User: The target is an HxlR family DNA-binding transcriptional regulator from Actinomycetes.

Target sequence: MPHRELDVDSLRPYCPYYAAAMDMLGRRWAATVLRALLGGATRFSDIAGAVPGMTDKLLSQRLKDLEADGLVERSVQPTTPVRIEYRLTPKGAALGKVLLELNRWALEWVELPADR

Starting nanobody: EVQLVESGGGLVQPGGSLRLSCAASGFTFSVFDMSWVRQAPGKGLEWIGRIWDDGSTKYNPSLKSLVTISRDNSKNTLYLQMNSLRAEDTATYYCARGDLLGPPNPENELEYLDYWGQGTTVTVSS

The predicted pose of the binder on its target:
Amino acid sequence: MPHRELDVDSLRPYCPYYAAAMDMLGRRWAATVLRALLGGATRFSDIAGAVPGMTDKLLSQRLKDLEADGLVERSVQPTTPVRIEYRLTPKGAALGKVLLELNRWALEWVELPADR
Amino acid sequence: EVQLVESGGGLVQPGGSLRLSCAASGFTFSVFDMSWVRQAPGKGLEWIGRIWDDGSTKYNPSLKSLVTISRDNSKNTLYLQMNSLRAEDTATYYCARGDLLGPPNPENELEYLDYWGQGTTVTVSS
């Protein structure tokens, strides 16, 4: 391996904005829930169906977390019965390109376990 | 609710031009690739082309000289410009959304399309 000399001006090892973004996206299932919303899922049951293996309790918590982060908004539709919908805010939708590029990388590089 | 609504179809004379539109709603249009597909009466589906999120395109080689696909992400709208139309271009034209789950299959471009519009009919009459 070639030896590389490091100095303070050539490396920026910590970015607090990047770290904060990873705190938002790094919770289990958080980015996957956002991906379901990018695709048009809006109701709790639709989002749950798009993310197999996630419990309803965890989905409820992730949606609250994403709402608190300003990425998702919750609205009450005036229907009979009343319908709760979730959608991306402009801030959340802006992550779409990031999630798309992650998906592209994953398709190329991630190897899934032997199937079930 | 994901919706794709095509418009702009109609009757056009041979040699004419036509621009089709597809209004998208219910999803984040700007991150999805989109395709146009057509079906002539009594025939199978024929993929026309794809446009990616960044505006880059790929076309069916047999149609490449006749069509141009564009998008306006600010209006959630996909476009198909068709020129020098012939009777064999008579078909129902569909707008369809690319599936983010896998790369496009160059031997089956239709495989990655998960939502389809109802189509708009173009008739080229001599």
């Amino acid at each position: 391996m070639p030896h590389r000399e490091l100095d303070v001006d050539s490396l920026r090892p910590y970015c607090p904005y990047y770290a904060a973004a990873m705190d938002m996206l790094g919770r289990r299932w958080a980015a996957t829930v956002l991906r379901a919303l990018l695709g048009g899922a809006t109701r709790f049951s639709d989002i749950a169906g798009a993310v197999p293996g996630m419990t309803d309790k965890l989905l409820s918590q992730r949606l609250k977390d994403l709402e608190a982060d300003g990425l998702v908004e919750r609205s009450v539709q005036p229907t009979t019965p009343v319908r709760i919908e979730y959608r991306l805010t402009p801030k959340g939708a802006a992550l779409g390109k990031v999630l798309l590029e992650l998906n592209r990388w994953a398709l190329e590089w991630v190897e899934l376990p032997a199937d079930r | 609710e994901v919706q794709l609504v095509e418009s702009g179809g109609g009757l056009v004379q041979p040699g004419g031009s036509l621009r089709l539109s597809c209004a998208a709603s219910g999803f984040t249009f700007s991150v999805f690739d989109m395709s146009w597909v057509r079906q002539a009466p009594g025939k199978g589906l024929e993929w026309i082309g794809r446009i990616w999120d960044d505006g880059s395109t790929k076309y069916n080689p047999s149609l490449k000289s006749l069509v141009t696909i564009s998008r306006d992400n600010s209006k959630n709208t996909l476009y198909l410009q068709m020129n020098s139309l012939r009777a064999e271009d008579t078909a129902t034209y569909y707008c369809a959304r690319g599936d983010l789950l896998g790369p496009p299959n160059p031997e089956n471009e239709l495989e990655y399309l998960d939502y389809w519009g109802q189509g708009t009919t173009v008739t080229v009459s001599s």

Model: All structures and binding changes here are computed predictions, unconfirmed by measurement.

User: Numbering each chain sequentially, what does binder V31I/D33Y/L100I do?

Model: In CDR1, V31 rests against target G96 and K97, while D33 has no steady partner. In CDR3, L100's backbone hydrogen-bonds to target R35 and N103. Predicted affinity decreases. No reliable pose emerges, and no single substitution can be blamed.

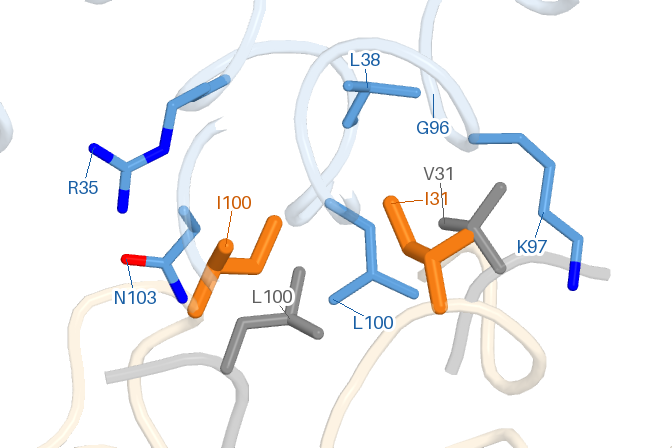
Binder L100I and V31I are shown near target R35, G96, K97 and N103, with old side chains gray, new ones orange and target residues blue. Dashes in these pictures mark polar contacts in a single prediction; only those that persist from model to model count as bonds in the text.

User: What about D33Y/G98I/L101W?

Model: D33 and CDR3's G98 lack steady contacts, and L101 grazes target R35 and L107. This variant is predicted to bind worse than the start, with a placement too uncertain to show why.

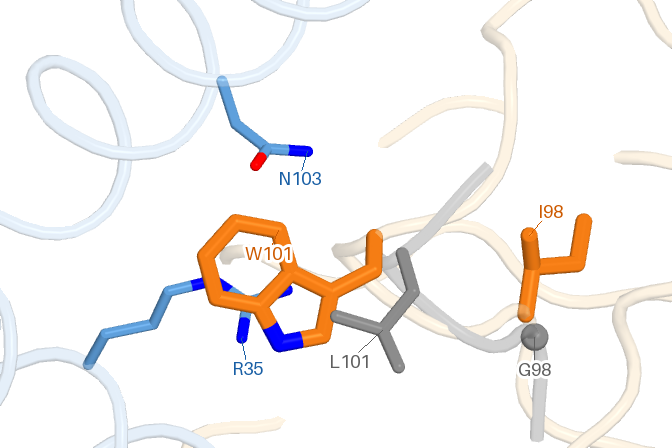
Binder L101W and G98I appear with target R35 and N103.

User: And T28V/S30Q/V31W, in CDR1?

Model: T28 lies against target L38, their backbones hydrogen-bonded. S30 brushes target K97, and V31 covers target G96 and K97. The step is computed to be unfavorable. Tryptophan may be too bulky for valine's site, though the pose is unresolved and three residues change together.

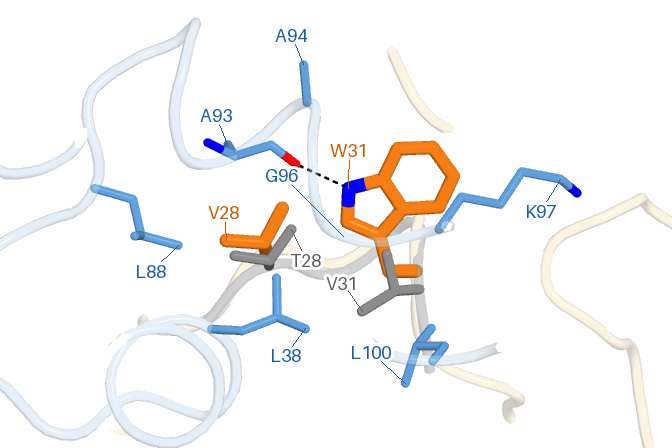
Binder V31W and T28V are shown by target L38, G96, K97 and L100.

User: How does G98I/L101W fare by itself?

Model: G98 has no lasting contact, and L101 only skims target R35 and L107. The pair is predicted to destabilize the complex. There is no dependable pose, but the penalty evidently does not require D33Y.

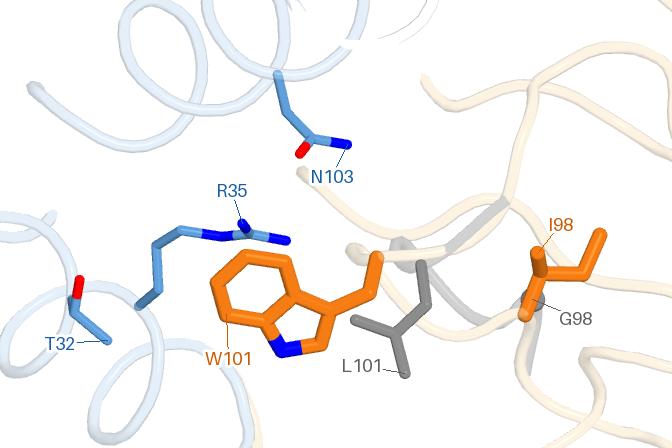
Binder L101W and G98I are drawn with target T32, R35 and N103.

User: What happens with G26K/F27V/L100I?

Model: In CDR1, G26 grazes target G40 and F27 leans on target G39; binder L100 makes its backbone bonds to target R35 and N103. Predicted affinity decreases, with no clear pose. Losing an aromatic ring over glycine's exposed backbone could contribute, but that substitution is not isolated.

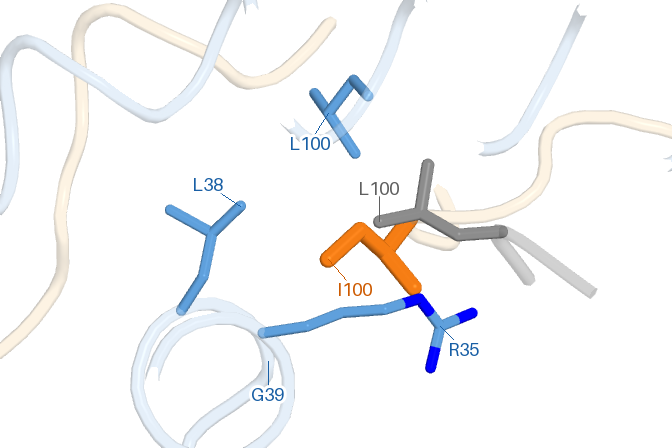
Binder L100I appears near target R35, L38, G39 and L100.

User: And D53I/L101Q?

Model: D53, in CDR2, forms salt bridges with target K97 and R104 and contacts target L100. L101 lightly touches target R35 and L107. The step is predicted to be harmful. The pose is uncertain, but isoleucine cannot pair with those positive charges, a plausible cost.

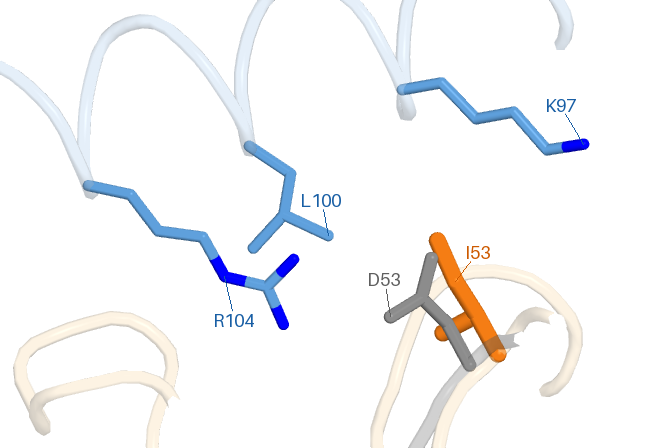
Binder D53I is shown with target K97, L100 and R104.

User: What does E111Y do?

Model: E111, in CDR3, has no steady target contact. The variant is predicted to bind worse. It has no reliable pose, and the contacts do not explain the loss.

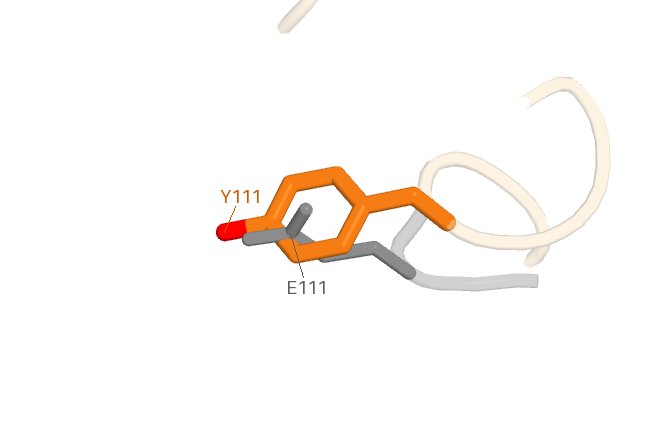
Binder E111Y is shown with no target residue close enough to draw.

User: How about S30D?

Model: S30 just reaches target K97. Predicted affinity is essentially unchanged, so the start remains the baseline. D30 hydrogen-bonds to that lysine through its backbone, with no evident net benefit.

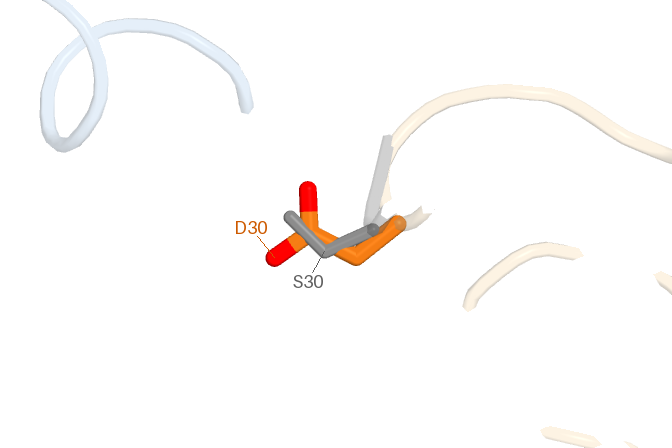
Binder S30D appears without any target residue in drawing range.

User: And V31G/L101G?

Model: V31 sits against target G96 and K97, and L101 brushes target R35 and L107. Removing both side chains is computed to be unfavorable. No trustworthy pose results; lost packing or extra loop flexibility could be responsible.

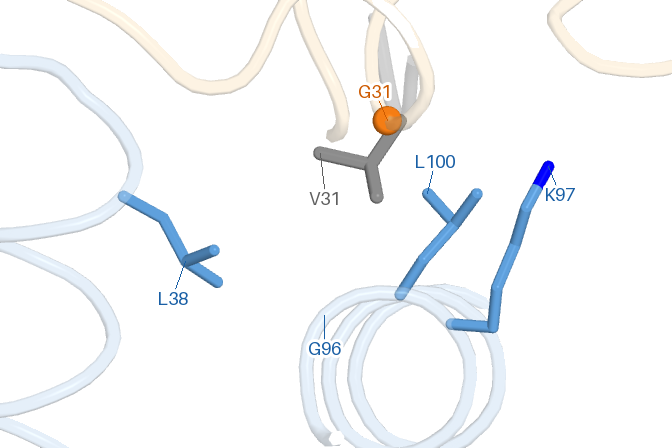
Binder V31G, laid onto the earlier design's pose, is shown by target L38, G96, K97 and L100.

User: What about S30E/V31Y?

Model: S30 grazes target K97, while V31 presses on it and on target G96. Predicted affinity decreases. The placement is unclear, but position 31 may lack room for a ring.

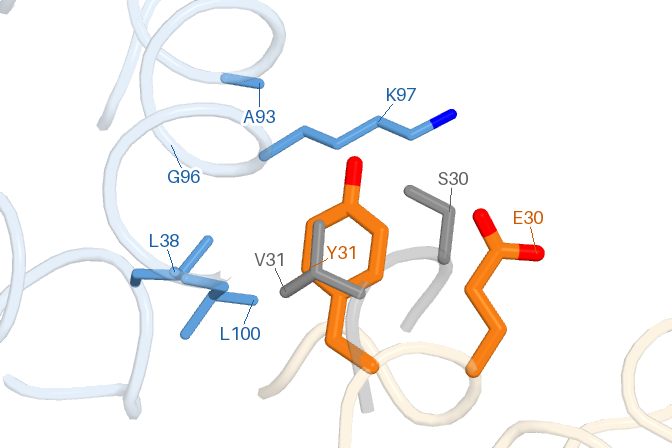
Binder V31Y and S30E appear with target A93, G96, K97 and L100.

User: What comes of S30D/W52S/L101W?

Model: All three make only glancing contacts: S30 with target K97, CDR2's W52 with target R104, and L101 with target R35 and L107. The variant is predicted to bind better and becomes the baseline.

D30's backbone bonds to target K97, S52 still grazes target R104, and W101 lies against target R35. Binder P103 gains packing with target L107, while binder L100 loses its bond to target N103. An indole suits arginine's flat, charged group, but W101 cannot take sole credit.

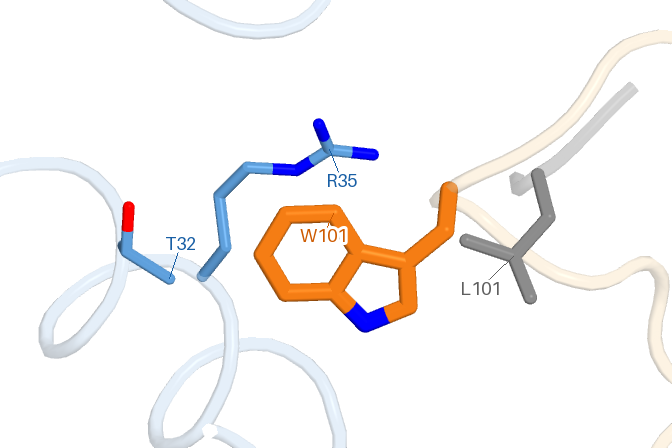
Binder L101W is drawn beside target T32 and R35.

User: From there, what does binder L100N do?

Model: This leucine's backbone still bonds to target R35. Predicted affinity increases greatly, and the substitution is kept. N100 lacks that bond and only brushes target L100, N103 and R104, but D30 now packs against target K97, and W101 against target L99. The smaller, polar residue may help indirectly, by letting other side chains settle closer.

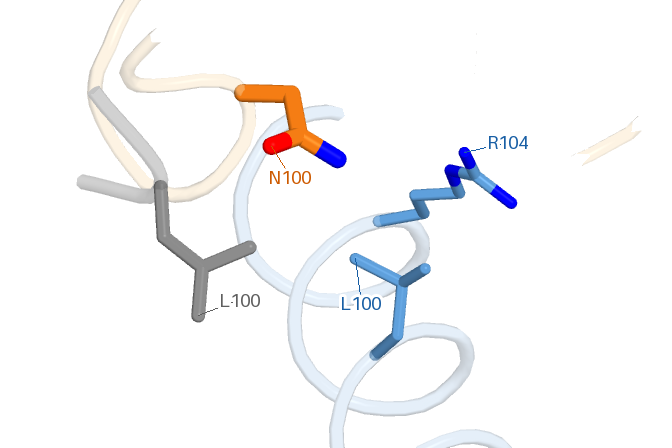
Binder L100N is shown near target L100 and R104, with the old binder laid onto the new pose.

User: And D33Y/G102Q?

Model: D33 has no steady partner, and CDR3's G102 skims target L107. The pair is predicted to be harmful, so the baseline stands. Y33 finds no lasting contact, and Q102 adds none. D30 loses its packing against target K97, which may explain the decline.

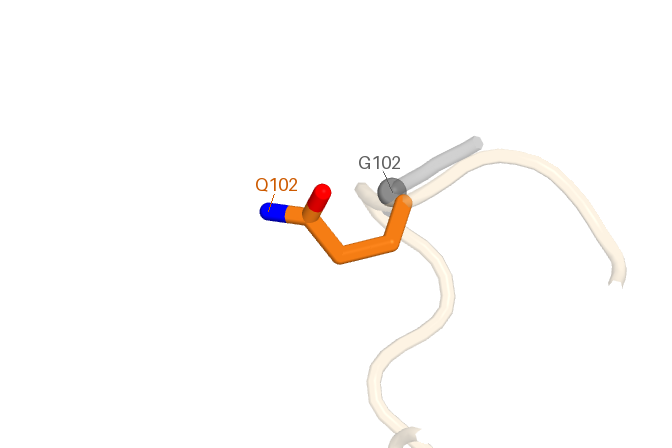
Binder G102Q is pictured with no target residue near enough to include.

User: How about G102Q/P103E/Y112N, all in CDR3?

Model: G102 and P103 lightly touch target L107 in this baseline, and Y112 has no steady contact. The step is computed to be favorable and is carried forward. The new residues engage the target no more than the old, but binder F32 gains packing against target R35, suggesting an indirect effect.

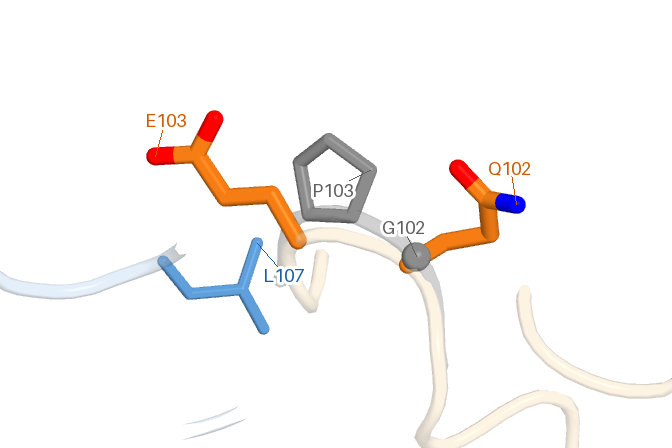
Binder G102Q and P103E appear beside target L107.

User: What does V31S do?

Model: V31 now nestles against target G96, K97 and L100. Predicted affinity decreases sharply, so valine stays. No reliable pose emerges, but small, polar serine probably cannot replace valine's nonpolar packing.

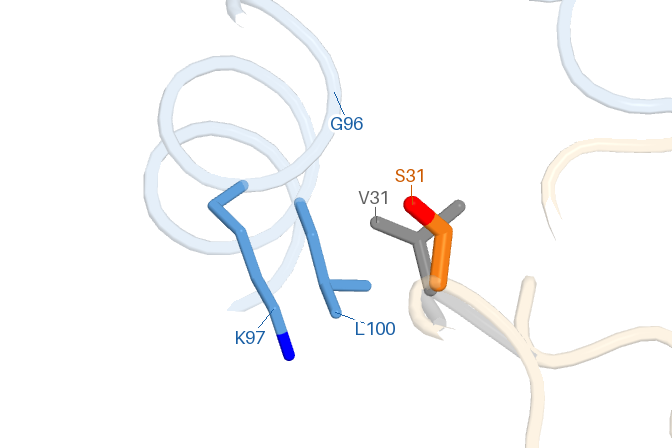
Binder V31S, overlaid on the earlier design's pose, is shown with target G96, K97 and L100.

User: And F27Y/R97V?

Model: F27 rests on target G39, whose backbone accepts a hydrogen bond from R97 in CDR3. The variant is predicted to bind far worse and is dropped. Its pose is unresolved. Valine's side chain cannot donate that bond, and tyrosine's hydroxyl might crowd the site; either could matter.

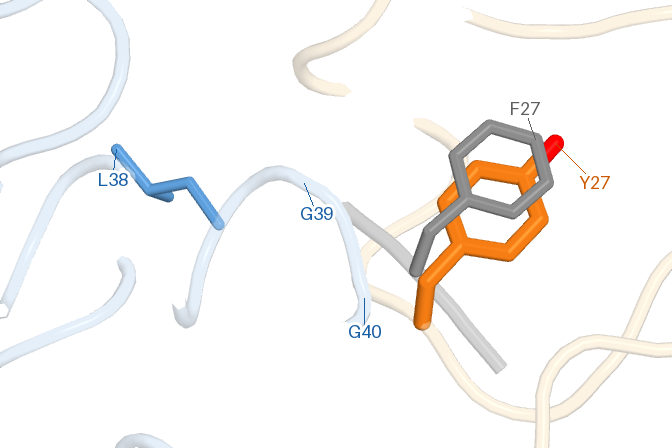
Binder F27Y is drawn near target L38, G39 and G40.

User: What happens with D33Y/G98I?

Model: Neither old residue contacts the target steadily. The pair is predicted to stabilize the complex and joins the baseline. Y33 hydrogen-bonds to target R104, while I98 has no steady contact and might shape CDR3. Both appeared in unfavorable combinations earlier, so their value seems to depend on the surrounding sequence.

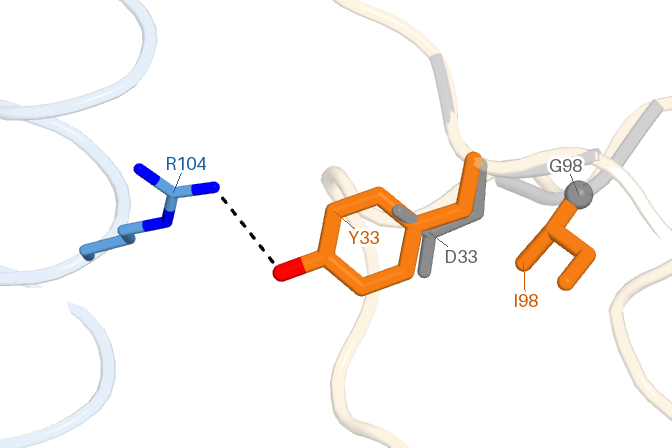
Binder D33Y and G98I are shown with target R104.

User: And D99F?

Model: D99, in CDR3, forms a salt bridge with target R35. Predicted affinity decreases, so aspartate stays. F99 merely grazes that arginine. W101 gains a backbone bond to it, but binder D30, V31 and F32 lose packing against target K97, L100 and R35, respectively. The charge pair probably helps seat the wider interface.

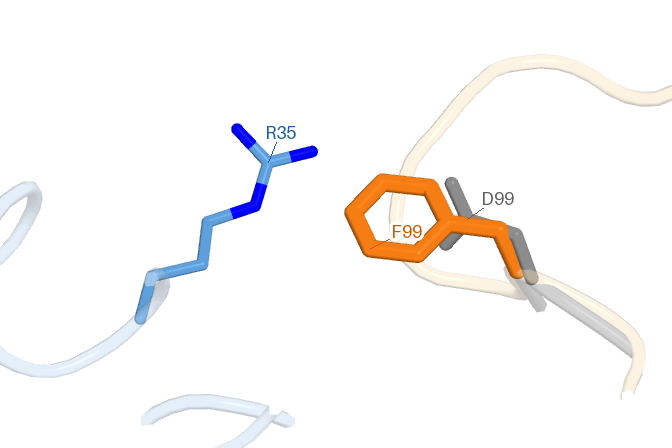
Binder D99F appears beside target R35.

User: Which design is best overall, and what does this target want?

Model: The best carries S30D/D33Y/W52S/G98I/L100N/L101W/G102Q/P103E/Y112N and is predicted to bind far better than the start.

Final sequence: EVQLVESGGGLVQPGGSLRLSCAASGFTFDVFYMSWVRQAPGKGLEWIGRISDDGSTKYNPSLKSLVTISRDNSKNTLYLQMNSLRAEDTATYYCARIDNWQEPNPENELENLDYWGQGTTVTVSS

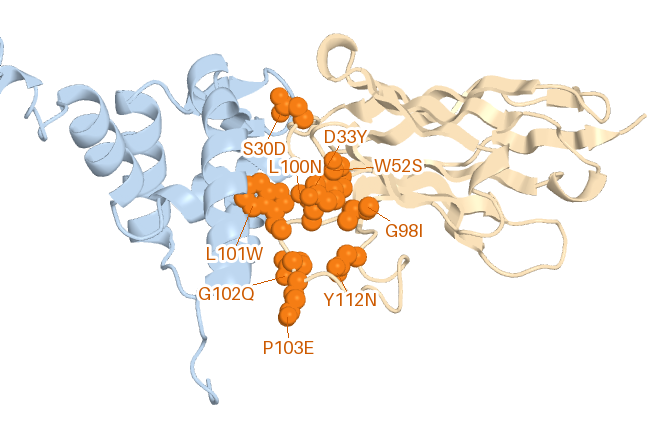
The whole final complex shows the target in pale blue, the binder in pale orange and side chains that differ from the start as orange spheres.

The predictions favor close nonpolar packing from CDR1: aromatic F27 and F32 over target G39, and compact V31 against target G96, K97 and L100. Binder T28 and R97 add hydrogen bonds to the backbones of target L38 and G39. In CDR3, they favor asparagine over leucine at 100, beside a broad W101 that contacts target R35, L38, L99, L100 and N103.

The target's positive side chains suit acidic or hydrogen-bonding partners: binder D53 for target K97 and R104, binder D99 for target R35, and binder Y33 for target R104.

The predictions argue most directly against serine at binder position 31 and phenylalanine at 99, and, in the starting design, tyrosine at 111. With less certainty, because those substitutions come in groups, they also discourage bulky rings or glycine at 31 and replacing binder F27, D53 or R97.